# Mutations in an antibody Fv modelled against a bacterial DUF433 domain-containing protein

Target, a bacterial DUF433 domain-containing protein: MDRIAVDSQIHFGKPCIAGTRITVHSVLQLLTEGLSFEEIIRDYYPDIQVEDIRACLRYAMALVTAEDIHLASA

Starting Fv, with VH and VL each numbered sequentially: VH: QVQLKQSGPGLVQPSQSLSITCTVSGFHLAAHEIHWVRQSPGKGLEWLGVIDSDGDALYNTPFTSRLSINKDNSKSQVFFKMNSLQSNDTAIYYCARPLDHPGQSLGYWGQGTLVTVSA VL: DILLTQSPVILSVSPGERVSFSCRASQSVSNKLHWYQQRTNGSPRLLIKYATTLVDGIPSRFSGSGSGTDFTLSINSVESEDIADYYCQQGYSDRLTFGAGTKLELK

The predicted pose of the binder on its target:
């Protein structure tokens, strides 16, 4: 998660690509709409890198893993 | 080409509501935030609030009880509504977009909507 | 809220003179300080972003300096088209604030 920042003073505390106000949620939504990494960068966020999109995915994977652990331990 | 176009001027009676639509083009509203700023002779430029790419809004503290900002990404429209207007709400109202994603430097501005609240 | 204090209120100059506009923040805003020009009947126009970066399309006679709490906008040789109001704005917090402005006028 070294490319994702969560700071209560930045963008209402939402998870964002570090150094930007681009939310993880916004990137994931574009992926669910069927856009490729290249289309996201070309058409929506030209100043980010492929690794930033991968970091959004890793952030989401970490949340799914934490959710599974919480459910299993309850 | 990035453009923000606002609905036209308005005459508003005291205690009534103001509605302004900001229609955007040249960019995806789902990827950008839209700020609202007004300008009056007494208070200069005053930031009112913002709606972010996800549709969540933050309002300047004095306006939290009477301001709502919403949007429809499919129509490329942002809706500004402010209730309970009084004469000191007479101002030019702007929608604006940041120039880039790292910051909050407002690089693109609508043409402004003059709102007059009759005495 | 972060207060921005601009000085002076009015600058009166002759064409060709160098002028400077001051903006002071009530707390550090790092480099998140931006400058705008507004001509009569116009929308604000972004001149300088992040204290020092000239926006594409803005004449090179404009420059910005400073960081933290003290910021300066400069025009190295004023032209008649520069007659306008000038505002600073901080984007350090999610809640933006503007200074009260400085009016540039001709003598």
């Amino acid at each position: 998660m070294d490319r994702i920042a969560v700071d209560s003073q930045i963008h209402f505390g939402k998870p964002c690509i570090a150094g930007t106000r681009i939310t993880v949620h916004s990137v994931l939504q574009l992926l669910t709409e069927g856009l490729s990494f290249e289309e996201i960068i070309r058409d929506y966020y030209p100043d980010i890198q492929v690794e930033d999109i991968r970091a959004c995915l890793r952030y989401a994977m970490a949340l799914v893993t934490a959710e599974d652990i919480h459910l299993a331990s309850a | 080409q990035v453009q923000l176009k606002q609905s036209g001027p308005g005459l508003v009676q005291p205690s009534q509501s103001l509605s302004i639509t900001c229609t955007v083009s040249g960019f995806h509203l789902a990827a950008h935030e839209i700020h609202w700023v007004r300008q009056s002779p007494g208070k200069g430029l005053e930031w009112l609030g913002v709606i972010d790419s996800d549709g969540d809004a933050l309002y300047n503290t004095p306006f939290t009880s009477r301001l709502s900002i919403n949007k429809d990404n499919s129509k490329s429209q942002v809706f500004f509504k402010m209730n309970s207007l009084q004469s000191n709400d007479t101002a030019i109202y702007y929608c604006a977009r940041p120039l880039d994603h790292p910051g909050q430097s407002l690089g693109y501005w609508g043409q402004g909507t003059l709102v007059t609240v009759s005495a | 809220d972060i207060l921005l204090t601009q000085s002076p209120v009015i600058l009166s100059v002759s064409p060709g003179e160098r002028v400077s506009f001051s903006c002071r923040a009530s707390q550090s805003v790092s480099n998140k300080l931006h400058w705008y020009q507004q001509r009569t009947n116009g929308s604000p126009r972004l001149l300088i972003k992040y204290a020092t970066t000239l926006v594409d399309g803005i004449p090179s006679r404009f420059s910005g300096s400073g960081s933290g709490t003290d910021f300066t906008l400069s025009i190295n040789s004023v032209e008649s088209e520069d007659i306008a109001d000038y505002y600073c704005q901080q984007g350090y917090s999610d809640r933006l604030t503007f200074g009260a402005g400085t009016k540039l006028e001709l003598k």

All structures and binding effects described here were computed, and none were measured.

## Round 1: VH D56->N

VH D56->N, in CDR-H2, scored far below the starting design. The aspartate had rested against target F12 and K14 and formed a salt bridge with the lysine. Asparagine keeps the shape but lacks the charge, which suggests that the ion pair mattered. The mutant could not be placed reliably on the target and was dropped.

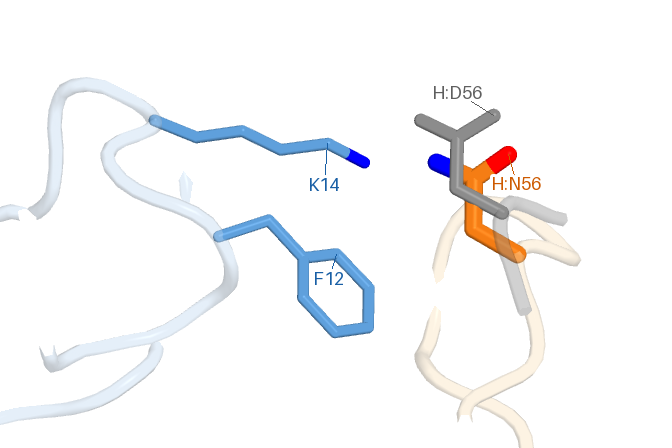
VH D56->N near target F12 and K14, with the old side chain in gray, the new one in orange and target residues in blue. These views use one predicted model apiece and draw its polar contacts as dashes; the discussion ignores those that don't recur across predictions.

## Round 2: VH A31->V

The calculation disfavored VH A31->V, in CDR-H1. Alanine had fitted against target Y44 and Y45, whereas valine met L30 and Y44. VH S53 and P102 gained contacts, but VH D54 lost its hydrogen bond to target T23, and VH H101 its backbone bond to target R21. The branched side chain may have nudged the whole Fv, and alanine stayed.

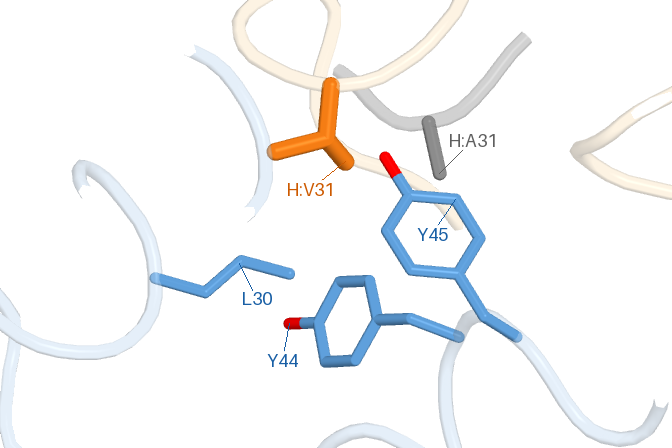
VH A31->V with target L30, Y44 and Y45.

## Round 3: VL D94->E

VL D94->E, in CDR-L3, ranked worse than the starting design. Aspartate had lain against target H11 and F12, hydrogen-bonded to their backbone and formed a salt bridge with target R21. Glutamate kept all of this and also reached target Q9 and I10, so the contacts do not explain the decline. Its longer, more flexible side chain may cost more to hold in place.

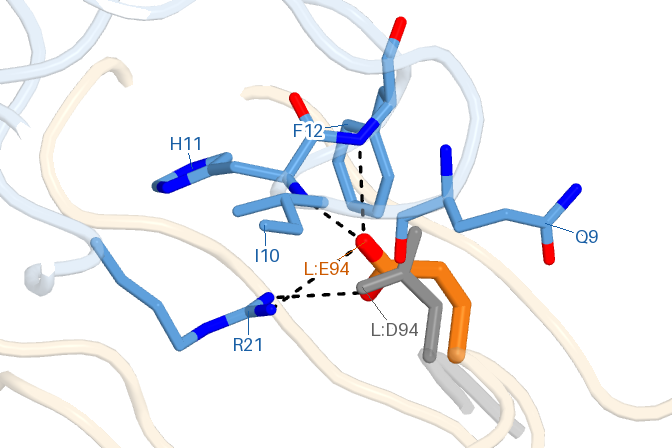
VL D94->E with target Q9, I10, H11, F12 and R21.

## Round 4: VH L58->Y

VH L58->Y, in CDR-H2, was predicted to stabilize the complex and became the running best. Both side chains lay against target F12, but a flat aromatic ring plausibly offers that phenylalanine a better surface. The gain came even though VH D52 drew away from target F12 and VH E33 no longer nestled against target R21.

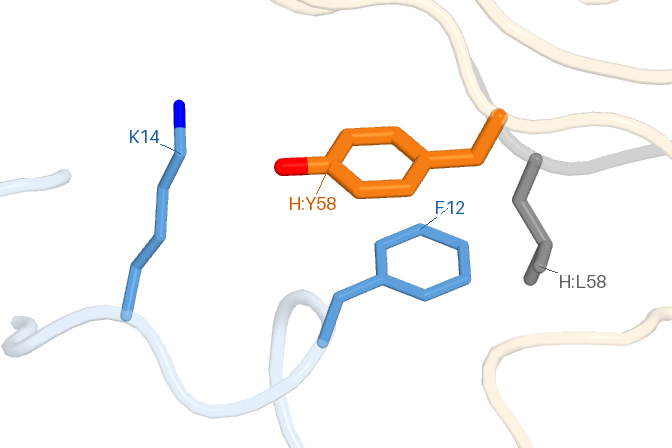
VH L58->Y beside target F12 and K14.

## Round 5: VL D94->Y

With VL D94->Y, the design ranked far worse than the running best and had no dependable binding pose. A bulky, neutral ring can neither pair with the charge of target R21 nor readily mimic a carboxylate bound to the backbone of target H11 and F12. Lost charge and crowding could both have contributed.

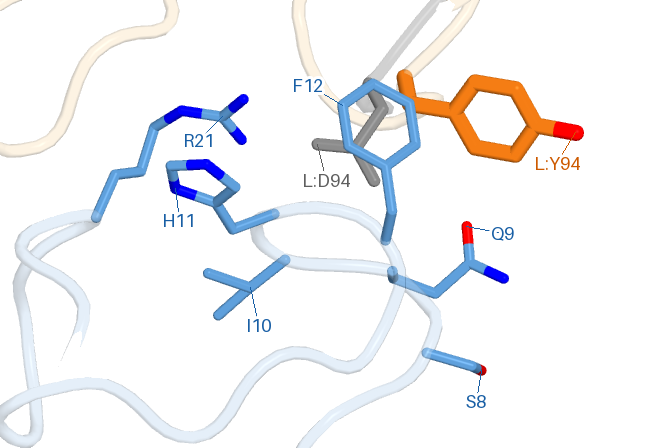
VL D94->Y with target S8 through F12 and R21.

## Round 6: VH Y58->F

VH Y58->F scored level with the running best, and tyrosine was retained. Phenylalanine preserved the contact with target F12 while removing only the hydroxyl. The advantage over leucine therefore seemed to come from the ring itself.

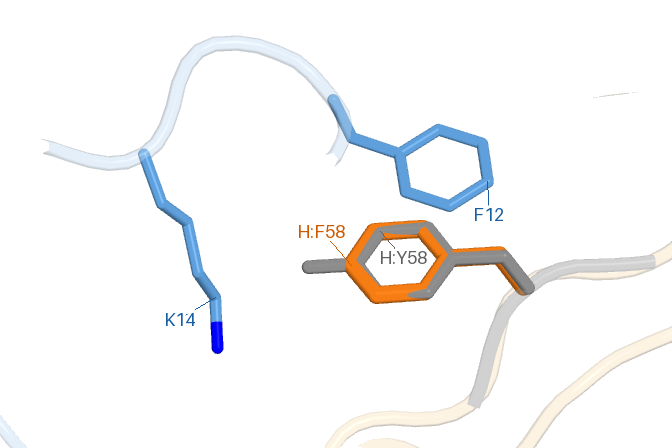
VH Y58->F beside target F12 and K14.

## Round 7: VH H101->K

The calculation was indifferent to VH H101->K, in CDR-H3, and the mutation was not adopted. Histidine had leaned against target I22 and Y45, while lysine only grazed target R21. Giving up those contacts carried no evident cost, so they may have contributed little.

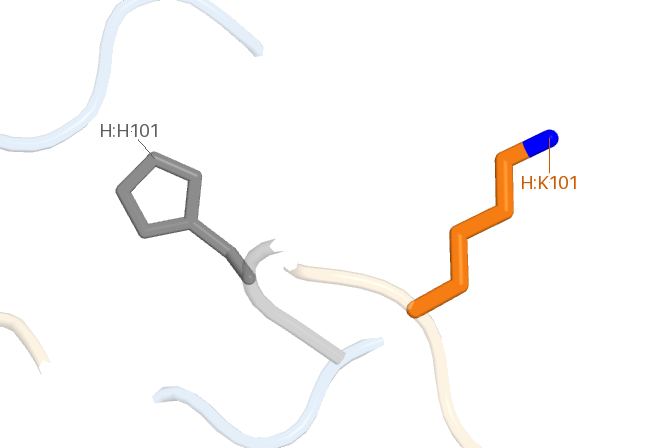
VH H101->K, with the old binder laid onto the new pose and no target residue near enough to be drawn.

## Round 8: VL R95->Y

VL R95->Y, in CDR-L3, scored above the running best and was carried forward alongside VH Y58. Arginine had made no lasting contact with the target, but tyrosine settled against target F12, so that aromatic rings from both chains now met this residue. The added nonpolar contact was a likely source of the gain. Removing a positive charge near a target surface bearing lysine and arginine may also have helped.

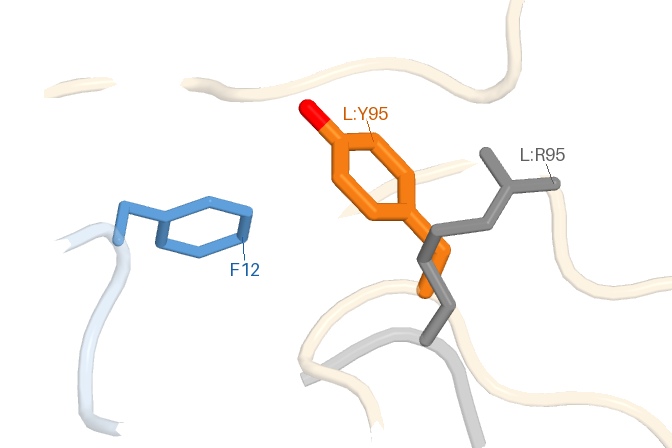
VL R95->Y beside target F12.

## Round 9: VL Y92->E

After VL Y92->E, also in CDR-L3, the ranking was essentially unchanged, and tyrosine stayed. Either residue merely brushed target Q9, as suits a tolerant position on the rim of the interface. Elsewhere, VH H28 gained a hydrogen bond to the backbone of target D43, with no net benefit.

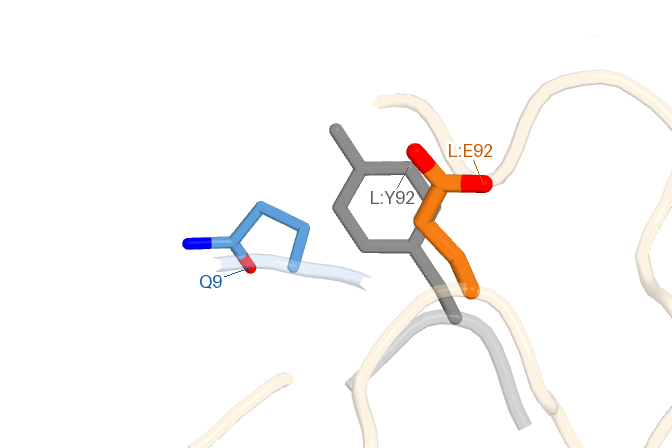
VL Y92->E beside target Q9.

## Round 10: VH D54->H

VH D54->H, in CDR-H2, was strongly disfavored by the calculation. Aspartate had formed a salt bridge with target K14, fitted against and hydrogen-bonded to target T23 and H25, and bonded to the backbone of target S26. The larger, mostly neutral histidine probably could not serve this cluster of donors. No trustworthy pose emerged, and the mutation was discarded.

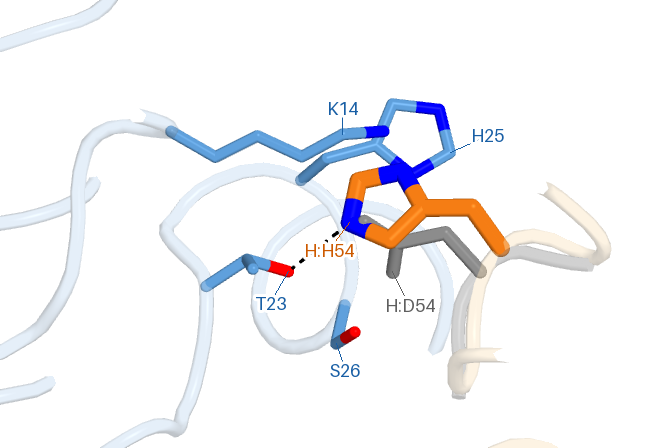
VH D54->H with target K14, T23, H25 and S26.

## Round 11: VH Y58->S

VH Y58->S ranked worse than the running best. Serine still contacted target F12, but its small polar side chain offers much less surface than a ring. The VH H28 bond to target D43 reappeared without making up the difference. With leucine and serine each behind tyrosine, and phenylalanine its equal, the position appeared to prefer an aromatic residue.

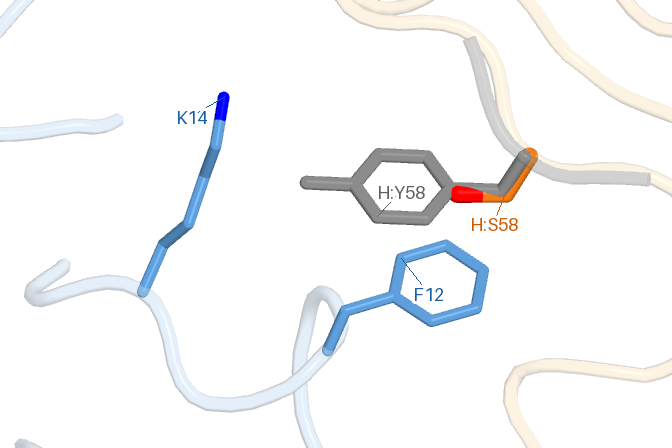
VH Y58->S beside target F12 and K14.

## Round 12: VL D94->G

VL D94->G was predicted to destabilize the complex greatly. Glycine kept only a glancing contact with target F12, losing the salt bridge to target R21 and the hydrogen bonds to the backbone of target H11 and F12. The VH H28 bond formed here too. Since glycine adds no bulk, crowding alone could not account for the sensitivity of this position.

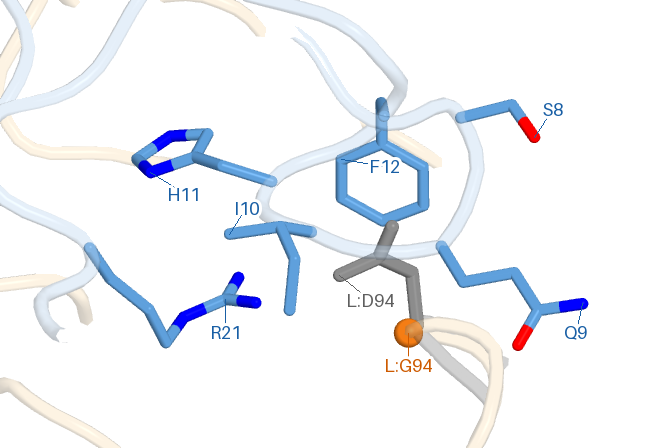
VL D94->G with target S8 through F12 and R21.

## Round 13: VH S53->G

Neither favored nor disfavored, VH S53->G in CDR-H2 left the running best in place. Serine had only skimmed target T23, S26 and Y45, and glycine made no persistent contact, while VH H28 again bonded to target D43. Although it lay between VH D52 and D54, both closely engaged with the target, the serine seemed dispensable.

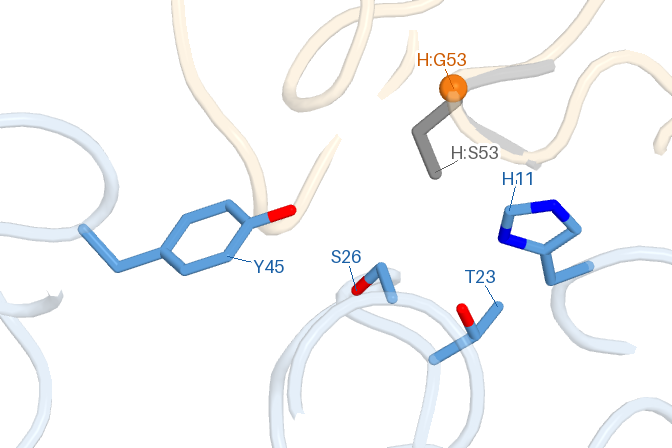
VH S53->G with target H11, T23, S26 and Y45.

## Round 14: VL D94->Y

Tried again, now with VL Y95 next door, VL D94->Y scored far below the running best. As in round 5, no reliable pose was found. The neighboring aromatic contact evidently could not make up for replacing the aspartate that linked target R21 to the backbone of target H11 and F12.

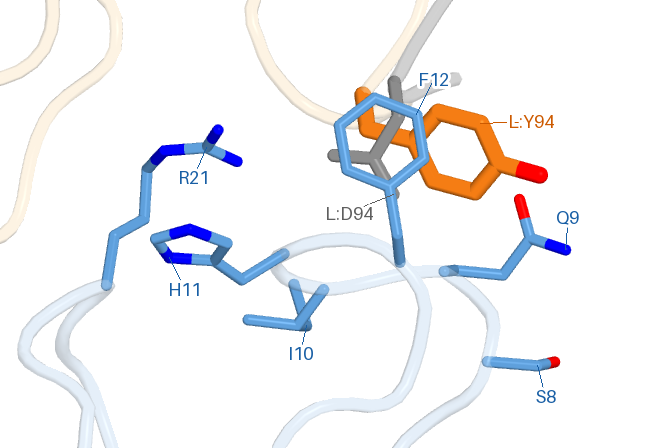
VL D94->Y with target S8 through F12 and R21.

## Round 15: VL D94->V

The calculation heavily disfavored VL D94->V. Valine lay against target Q9 and F12, and the VH H28 bond was present, but the salt bridge and backbone hydrogen bonds of the aspartate were gone. Valine is close to aspartate in size, which pointed to the carboxylate as the important feature. Consistent with that, glutamate had been the least damaging replacement.

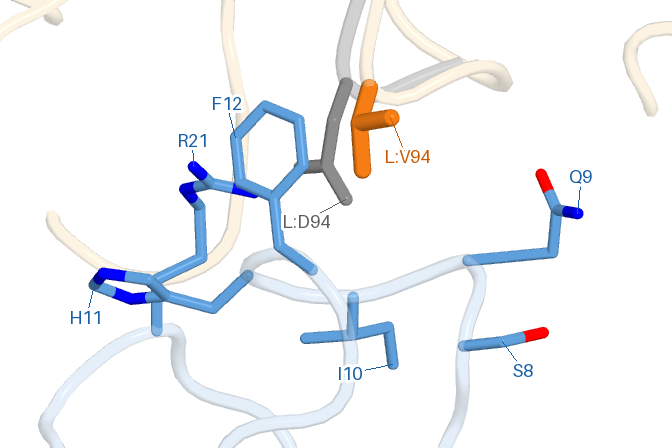
VL D94->V with target S8 through F12 and R21.

## Round 16: VH P102->K

VH P102->K, in CDR-H3, ranked better and joined VH Y58 and VL Y95 in the running best. Proline had rested on target T20, while lysine only lightly touched target G19, T20 and R21. VH H28 bonded to target D43, but that bond had also appeared in neutral and unfavorable rounds. The contacts thus gave no clear explanation, though removing proline may have let the loop relax.

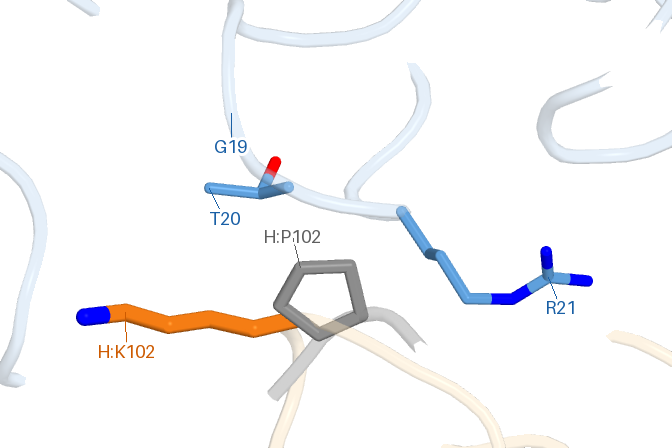
VH P102->K with target G19, T20 and R21.

## Round 17: VH K102->A

VH K102->A scored about the same as the running best, so lysine remained. Alanine still brushed target G19 and T20 but no longer reached R21, and VH D54 lost its bond to the backbone of target S26. That alanine did as well suggested that the previous gain owed more to removing proline than to lysine's charge or length.

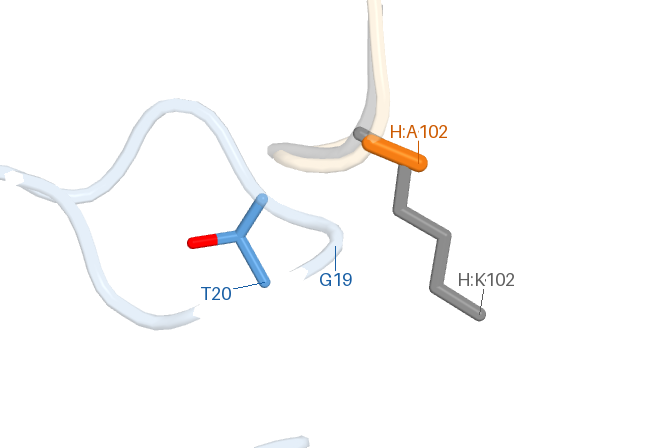
VH K102->A with target G19 and T20.

## Round 18: VH G103->W

VH G103->W, in CDR-H3, had no appreciable predicted effect on the stability of the complex and was not kept. Glycine had made faint contact with target R21, whereas tryptophan lay against target I10. There was apparently room for a large ring, but the new nonpolar contact brought no net gain.

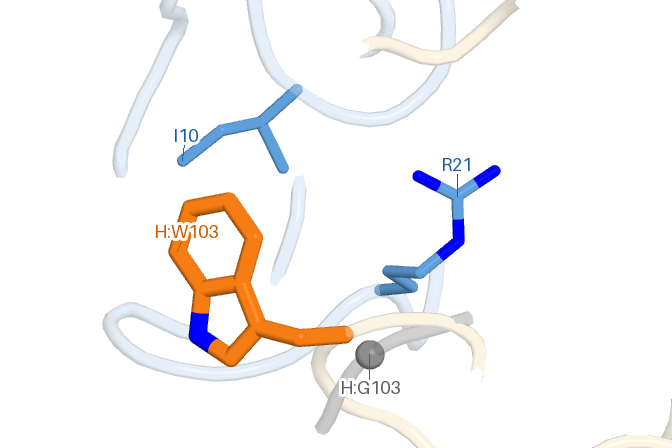
VH G103->W with target I10 and R21.

## The resulting design

The best design overall was that of round 16, carrying VH L58->Y, VL R95->Y and VH P102->K. It ranked far better than the starting Fv, and its interface was predicted with confidence.

Final sequences: VH: QVQLKQSGPGLVQPSQSLSITCTVSGFHLAAHEIHWVRQSPGKGLEWLGVIDSDGDAYYNTPFTSRLSINKDNSKSQVFFKMNSLQSNDTAIYYCARPLDHKGQSLGYWGQGTLVTVSA VL: DILLTQSPVILSVSPGERVSFSCRASQSVSNKLHWYQQRTNGSPRLLIKYATTLVDGIPSRFSGSGSGTDFTLSINSVESEDIADYYCQQGYSDYLTFGAGTKLELK

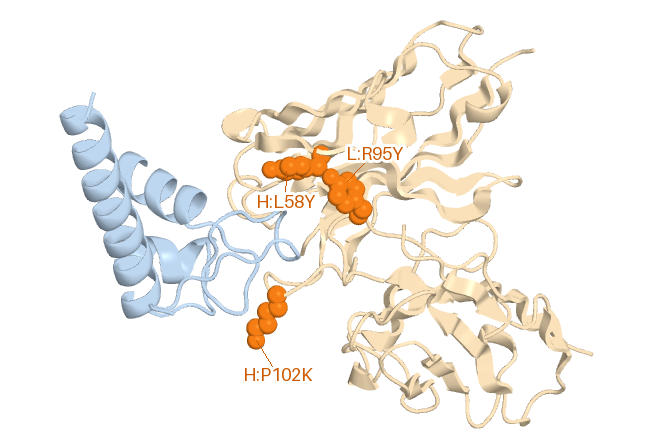
The whole final complex, with the target in pale blue, the binder in pale orange and the side chains that differ from the start as orange spheres.

## What the predictions favor against this target

Above all, the predictions favored short acidic side chains facing the target's positive charges and hydrogen-bond donors. VH D54 and D56 paired with target K14, and VL D94 joined target R21 to the backbone of target H11 and F12. Every uncharged replacement tried at these positions ranked far worse, and even glutamate fell short at VL 94. VH D52, E33 and Q104 extended this polar network in the model, but were never mutated.

Around target F12, the calculation preferred aromatic rings: tyrosine or phenylalanine at VH 58, and tyrosine over arginine at VL 95. It also favored alanine over valine at VH 31, against target Y44 and Y45, and lysine or alanine over proline at VH 102. VH 53, 101 and 103 and VL 92 each tolerated the one substitution tried.

The changes to avoid, on these predictions, are neutralizing the aspartates at VH 54, VH 56 or VL 94, lengthening the one at VL 94, removing the ring at VH 58, and adding branched bulk at VH 31.